Q: My target is the ribosomal silencing factor RsfS from the Cyanobacteriota/Melainabacteria group: MRTKVSTEKIVEAVIAAAEAKQAVDLVMVDVRKNSAVTDYIVICSGESTPQIRAIEKAVDDELRKKNIKQFRWEGVTGSGWVILDLGSIVVHVMDESERKYYNLEGLWGKDAIIYHY

My starting binder is this nanobody: EVQLVESGGGLVQAGGSLRLSCAASGFTGGLIAMDWYRQAPGKQRVVVASINNDGETRYSNSVKGRFTISRDNAKNTVYLQMNSLKPEDTAVYYCAAQVFPRSRASIIYYWGQGTQVTVSS

How does it sit?

A: Its CDR2 gathers around target Tyr101, while CDR1 lies against target Tyr102, Leu104 and Leu107. CDR3 reaches across the target's strands, including Trp81, Ile83 and His92, to the loop holding Ser35 and Thr38. Every structure here, and every gain, loss or tie, is computed rather than measured. Numbering runs sequentially along each chain, without an antibody scheme.

Q: Binder Ile32 touches target Tyr102, Leu104 and Leu107, and binder Ala105 touches target Thr38, Ile41 and Val90. Would ordering p.Ile32Phe/p.Ala105Tyr give me a better binder?

A: No, a far worse one is predicted, with no reliable placement on the target. Either aromatic ring may be too bulky for its site, but their effects cannot be separated.

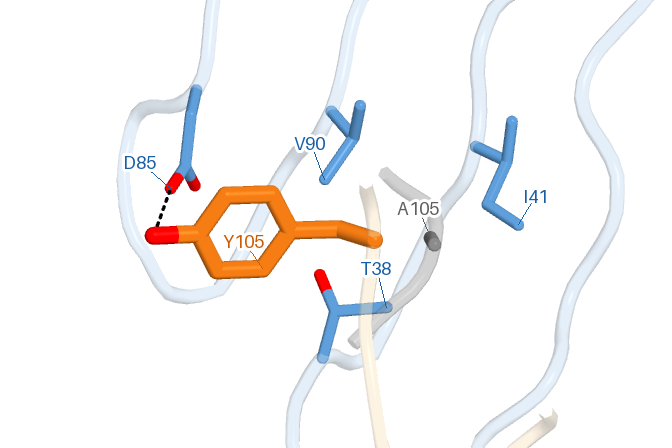
The p.Ala105Tyr swap beside target Thr38, Ile41, Asp85 and Val90, with the old side chain gray, the new one orange and target residues blue. Only one of the repeated predictions is pictured each time, with dashes for its possible hydrogen bonds; only those that persist from model to model count as bonds in the text.

Q: Binder Ala33 rests against target Tyr102. If we introduce p.Ala33Gly, should we expect improvement?

A: No, expect a decline, and the binding arrangement becomes uncertain. Glycine removes the methyl group that meets the ring and may also loosen CDR1.

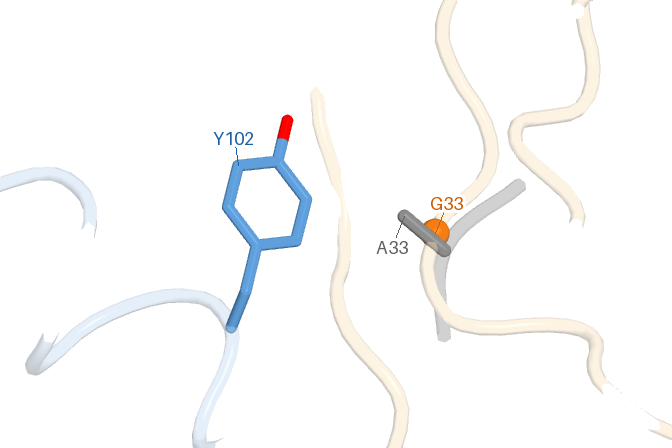
The p.Ala33Gly swap beside target Tyr102.

Q: Binder Ser50 and Asn52 both hydrogen-bond to target Tyr101. With p.Ser50Tyr/p.Asn52Ile, is the binder predicted to become less sticky?

A: Yes, much less sticky in the prediction, which offers no dependable pose. Larger, greasier side chains probably disrupt the close polar fit around that tyrosine.

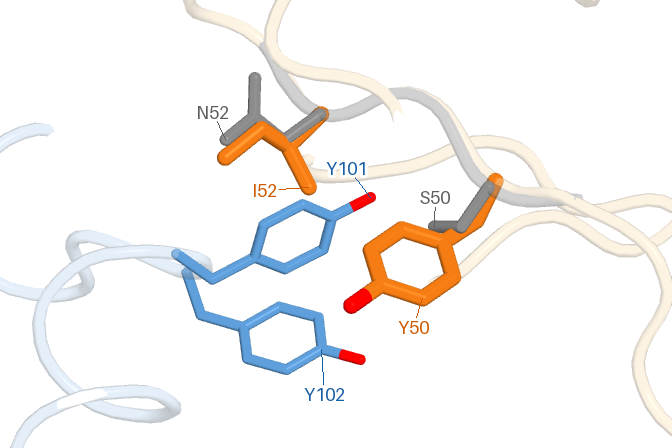
The p.Ser50Tyr/p.Asn52Ile variant laid onto the earlier pose, with target Tyr101 and Tyr102.

Q: Binder Glu56 leans on target Tyr101, and binder Phe100 on target Ile41, His92, Leu104 and Leu107. Is the binder improved by p.Glu56Leu/p.Phe100Leu?

A: It appears not; predicted binding is about the same, so the starting design remains the incumbent, our best so far. The leucines keep those partners except Ile41, though some contacts elsewhere slip. Nonpolar bulk may be enough at both positions.

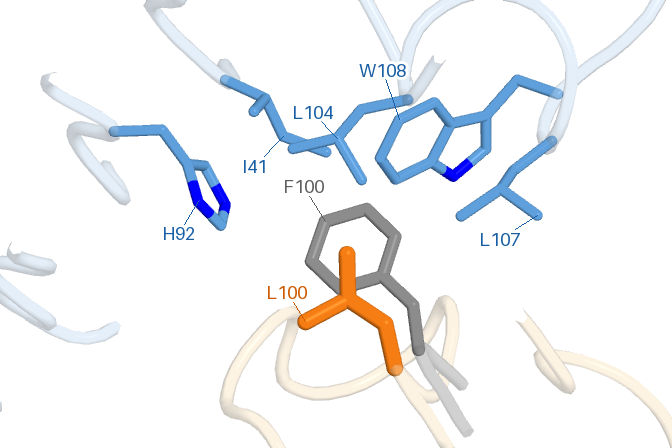
The p.Phe100Leu swap among target Ile41, His92, Leu104, Leu107 and Trp108.

Q: Binder Asn52 lies against target Tyr101 and hydrogen-bonds to its backbone. Would p.Asn52Glu alone give me a better binder?

A: No, the prediction is far worse, and no convincing complex emerges. Glutamate is longer and charged, and it lacks the amide hydrogen-bond donor that this site probably needs.

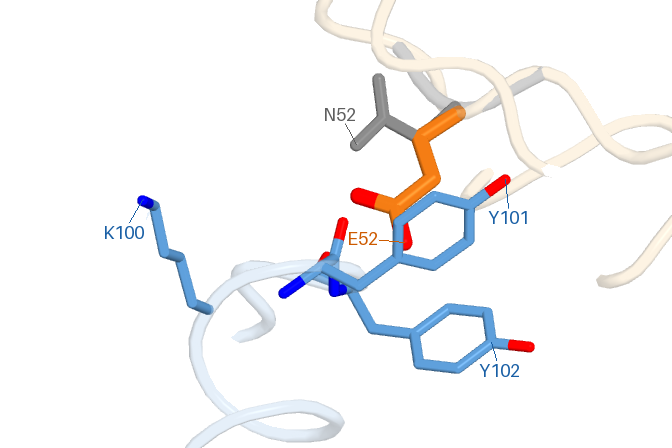
The p.Asn52Glu variant laid onto the earlier pose, with target Lys100, Tyr101 and Tyr102.

Q: Back in CDR3, Ala105 sits against target Thr38, Ile41 and Val90. Should we expect improvement from p.Ala105Gly?

A: Yes, a large improvement is expected, and this variant becomes the incumbent. Gly105 makes a backbone hydrogen bond to target His92. Binder Arg102 trades its backbone bond to target Ser35 for one to Trp108, and binder Ser103 meets target Asn34. Losing the methyl plausibly lets the loop settle closer to the target's strands.

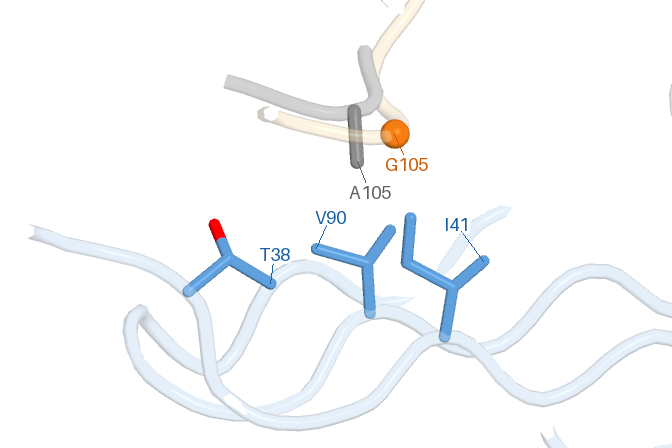
The p.Ala105Gly swap beside target Thr38, Ile41 and Val90.

Q: Binder Ile107 now covers target Trp81, Ile83 and His92. Does p.Ile107Pro make the modelled binder less sticky?

A: Yes, it is predicted to be less sticky. Proline keeps Trp81 and Ile83 but loses His92, and hydrogen bonds from binder Arg102 and Arg104 drop away. Its rigid ring may distort CDR3.

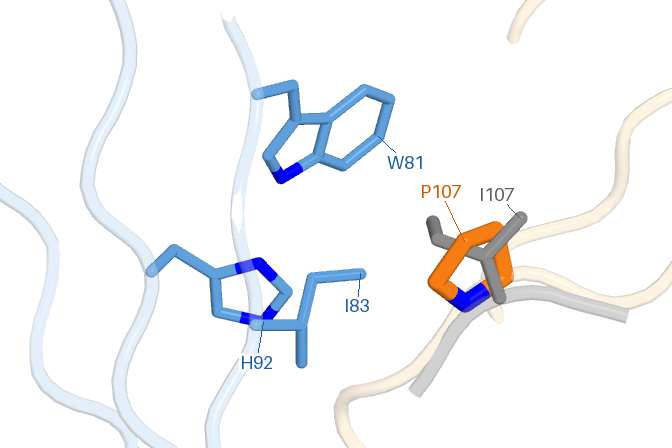
The p.Ile107Pro swap beside target Trp81, Ile83 and His92.

Q: Binder Ala33 meets target Tyr102, and binder Ser50 hydrogen-bonds to target Tyr101. Is the binder improved by p.Ala33Leu/p.Ser50Glu?

A: It appears not; computed binding worsens sharply, leaving no trustworthy pose. Crowding around the tyrosines is a likely cause, and burying a charge could add to it.

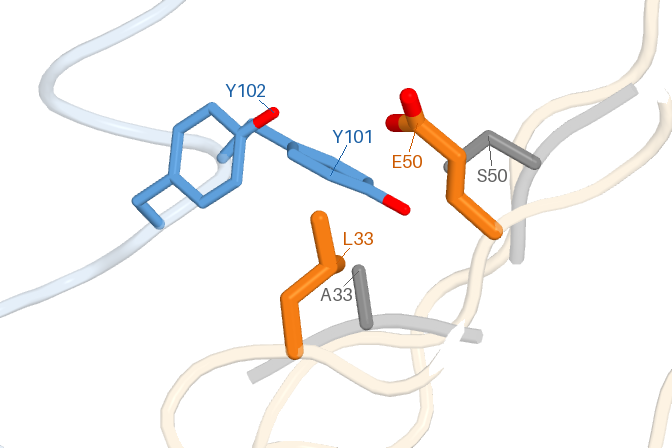
The p.Ala33Leu/p.Ser50Glu swaps beside target Tyr101 and Tyr102.

Q: Binder Ile32 now touches target Trp81 as well as Tyr102, Leu104 and Leu107. Binder Arg104 forms a salt bridge with target Asp85 and hydrogen bonds with Thr38 and Gly87. Would ordering p.Ile32Val/p.Arg104Lys get me a better binder?

A: No, a much worse one is predicted. Valine loses target Trp81 and Leu104, while lysine keeps only the backbone bond to Thr38. Valine seems too short, and lysine lacks arginine's branched array of donors, but either swap could dominate.

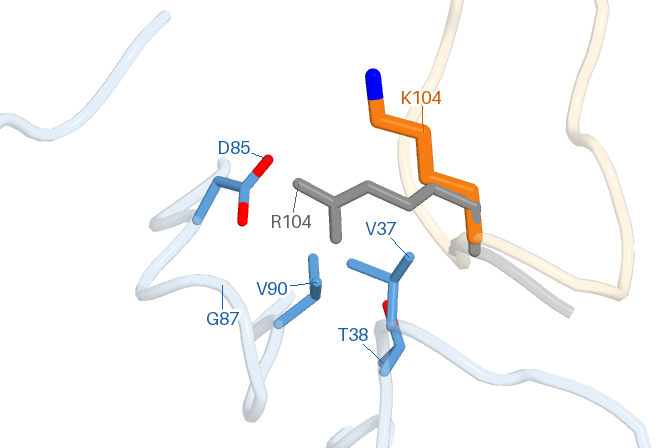
The p.Arg104Lys swap among target Val37, Thr38, Asp85, Gly87 and Val90.

Q: If we introduce only p.Ile32Leu into that same hydrophobic patch, should we expect improvement?

A: No, expect a steep decline. Leucine misses target Trp81, and hydrogen bonds disappear from binder Ile51 to target Tyr101 and from binder Arg104 to target Thr38. Since the side chains are isomers, the site appears to select for isoleucine's branching.

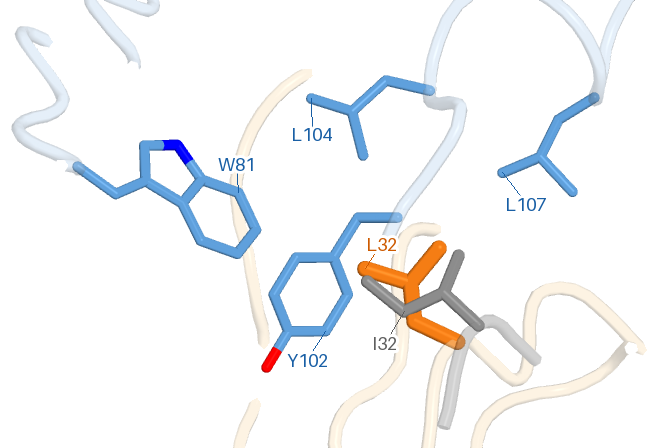
The p.Ile32Leu swap among target Trp81, Tyr102, Leu104 and Leu107.

Q: In the incumbent, Phe100 nestles among target His92, Leu104, Leu107 and Trp108. With p.Phe100Lys, does predicted stickiness fall?

A: Yes, it is predicted to fall a long way, and the binder cannot be placed with confidence. Leucine is tolerated here in a paired swap, so the trouble is probably a charge entering a largely nonpolar pocket.

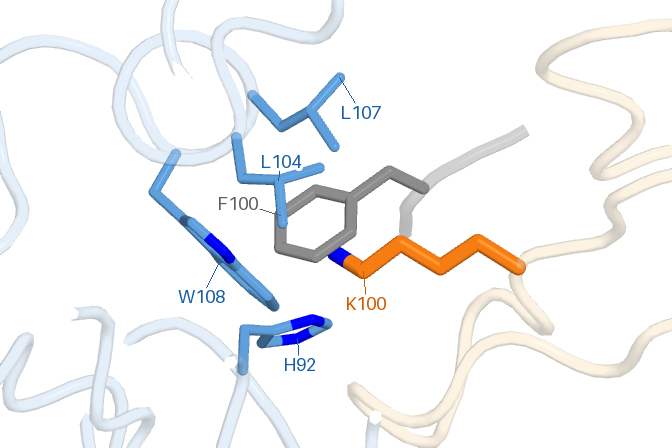
The p.Phe100Lys swap among target His92, Leu104, Leu107 and Trp108.

Q: Binder Arg104 engages target Thr38, Asp85 and Gly87, while binder Ser106 only grazes Asp85. Is the binder improved by p.Arg104Tyr/p.Ser106Thr?

A: It appears not; the prediction hardly changes, and the incumbent stays. Tyrosine gives up arginine's side-chain bonds, keeps the backbone bond to target Thr38 and touches Val37. Threonine presses against target Asp85 and Val90. Added packing may offset the lost polar contacts.

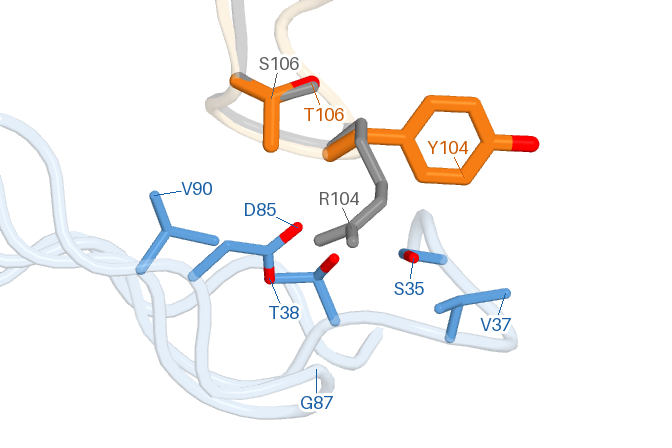
The p.Arg104Tyr/p.Ser106Thr swaps among target Ser35, Val37, Thr38, Asp85, Gly87 and Val90.

Q: Binder Ser103 touches target Asn34 and makes a backbone bond to Ser35, and binder Ser106 still just brushes target Asp85. Would p.Ser103Asp/p.Ser106Thr give me a better binder?

A: Yes, a better one is predicted, and both swaps join the incumbent. Aspartate keeps the Ser35 bond but leaves Asn34, while threonine again meets target Asp85 and Val90. Its extra methyl may fill a gap, though neither swap is tested alone.

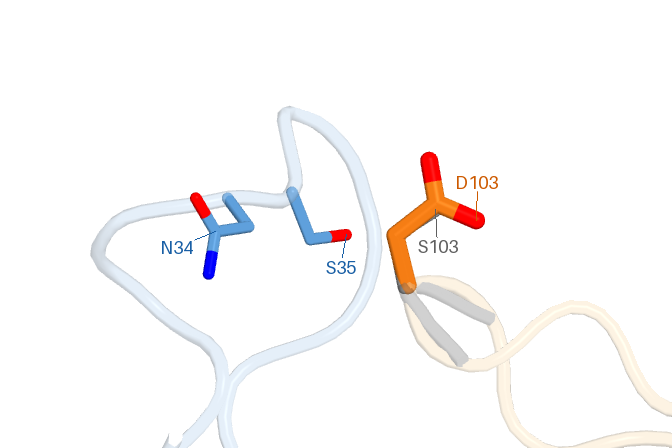
The p.Ser103Asp swap beside target Asn34 and Ser35.

Q: Binder Arg104 now contacts target Val37, Thr38, Asp85 and Gly87, and binder Ile107 covers target Trp81, Ile83 and His92. Should we expect p.Arg104Tyr/p.Ile107Pro to improve things?

A: No, expect a large decline. Tyrosine shifts toward target Val31, Asn34, Ser35, Ile41 and Trp108, with none of arginine's bonds, and proline again loses target His92. Binder Thr106 gains hydrogen bonds to target Asp85, but CDR1 and CDR2 shed contacts. A reshaped CDR3 may be unsettling the wider interface.

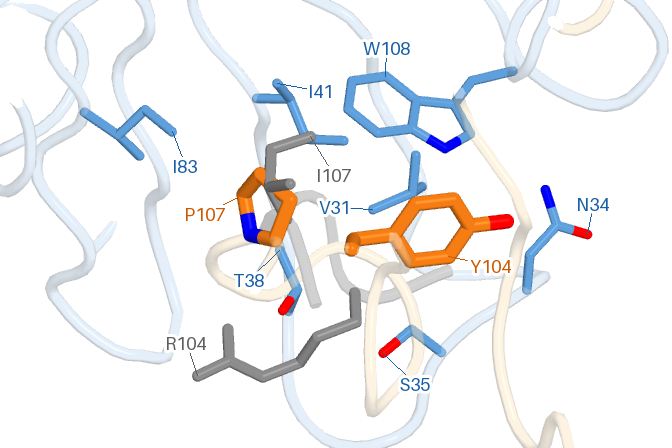
The p.Arg104Tyr/p.Ile107Pro swaps with target Val31, Asn34, Ser35, Thr38, Ile41, Ile83 and Trp108.

Q: Binder Gln98 lies against target Tyr102 and hydrogen-bonds to it. Is the p.Gln98Leu variant predicted to be less sticky?

A: No, it is computed to be about equally sticky, and the incumbent stands. Leucine keeps the packing without the bond, suggesting that bond is dispensable. A new one from binder Tyr109 to the backbone of target Thr77 could also compensate.

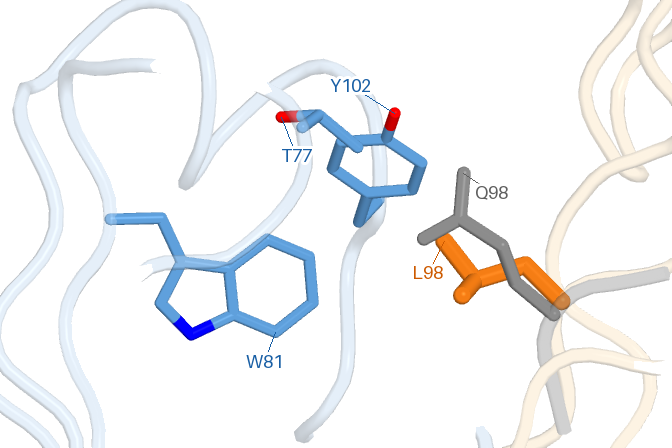
The p.Gln98Leu swap with target Thr77, Trp81 and Tyr102.

Q: Binder Gly29, in CDR1, has no lasting target contact. Binder Arg102 hydrogen-bonds to target Leu107 and Trp108 and forms a salt bridge with Asp111. Is the binder improved by p.Gly29Asp/p.Arg102Leu?

A: It appears so; predicted binding improves, and both swaps are carried forward. Leucine lies against target Leu107 and Trp108, a nonpolar surface that may suit it better than it suits arginine. Binder Asp29 finds no steady partner, but an indirect contribution cannot be excluded.

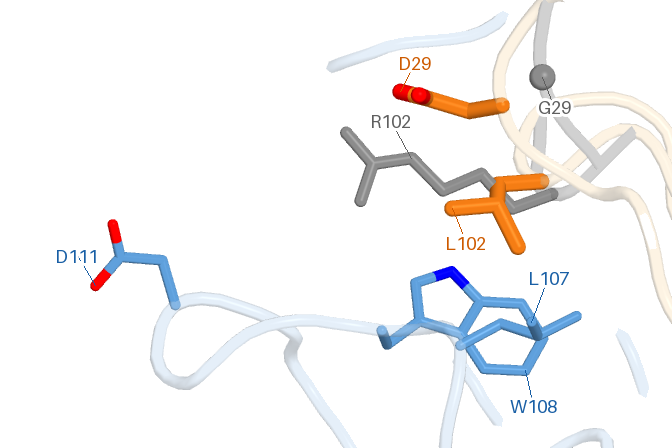
The p.Gly29Asp/p.Arg102Leu swaps with target Leu107, Trp108 and Asp111.

Q: Binder Ala33 rests on target Tyr102, and binder Asn53, in CDR2, skims target Leu107. Would ordering p.Ala33Val/p.Asn53Phe give me a better binder?

A: No, a far worse one is expected. Valine touches target Tyr101 as well as Tyr102, phenylalanine finds no stable contact, and binder Ser50, Arg58 and Arg104 lose hydrogen bonds. Valine may crowd the tyrosines, although phenylalanine could share the blame.

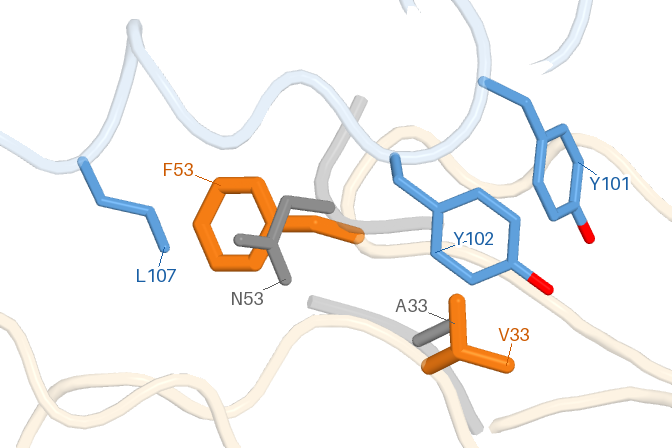
The p.Ala33Val/p.Asn53Phe swaps with target Tyr101, Tyr102 and Leu107.

Q: Which design comes out best overall?

A: The one carrying p.Gly29Asp/p.Arg102Leu/p.Ser103Asp/p.Ala105Gly/p.Ser106Thr, which is predicted to be far better than the start and has a confidently modelled interface. Its sequence is: EVQLVESGGGLVQAGGSLRLSCAASGFTDGLIAMDWYRQAPGKQRVVVASINNDGETRYSNSVKGRFTISRDNAKNTVYLQMNSLKPEDTAVYYCAAQVFPLDRGTIIYYWGQGTQVTVSS

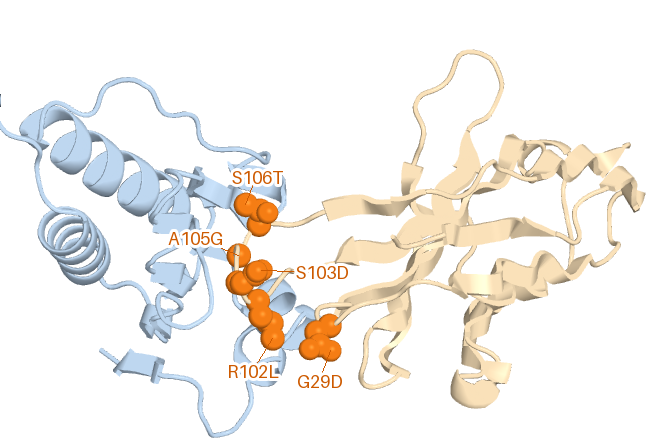
The whole final complex, with the target pale blue, the binder pale orange and side chains that differ from the start as orange spheres.

Q: What does this target want from a binder?

A: The predictions favor a close fit around target Tyr101 and Tyr102. On the binder, that means small Ala33, hydrogen-bonding Ser50 and Asn52, and the particular shape of Ile32, with Arg58 pairing with target Glu98 alongside. Binder positions 56 and 98 look more forgiving, accepting leucine without evident gain.

In CDR3, they favor hydrophobic side chains at 100 and probably 102, facing target Leu107 and Trp108, and isoleucine at 107, over target Trp81, Ile83 and His92. Glycine at binder position 105 is the clearest single gain, while Asp103 and Thr106 help as a pair. Binder Arg104 is worth keeping for its bonds to target Thr38, Asp85 and Gly87, although tyrosine there breaks even when introduced with Thr106.

They argue against resizing binder Ala33, reshaping Ile32, or placing glutamate at 52, lysine at 100 or proline at 107. Larger residues at 50 and 105 and lysine at 104 also look risky, though that evidence comes only from paired swaps.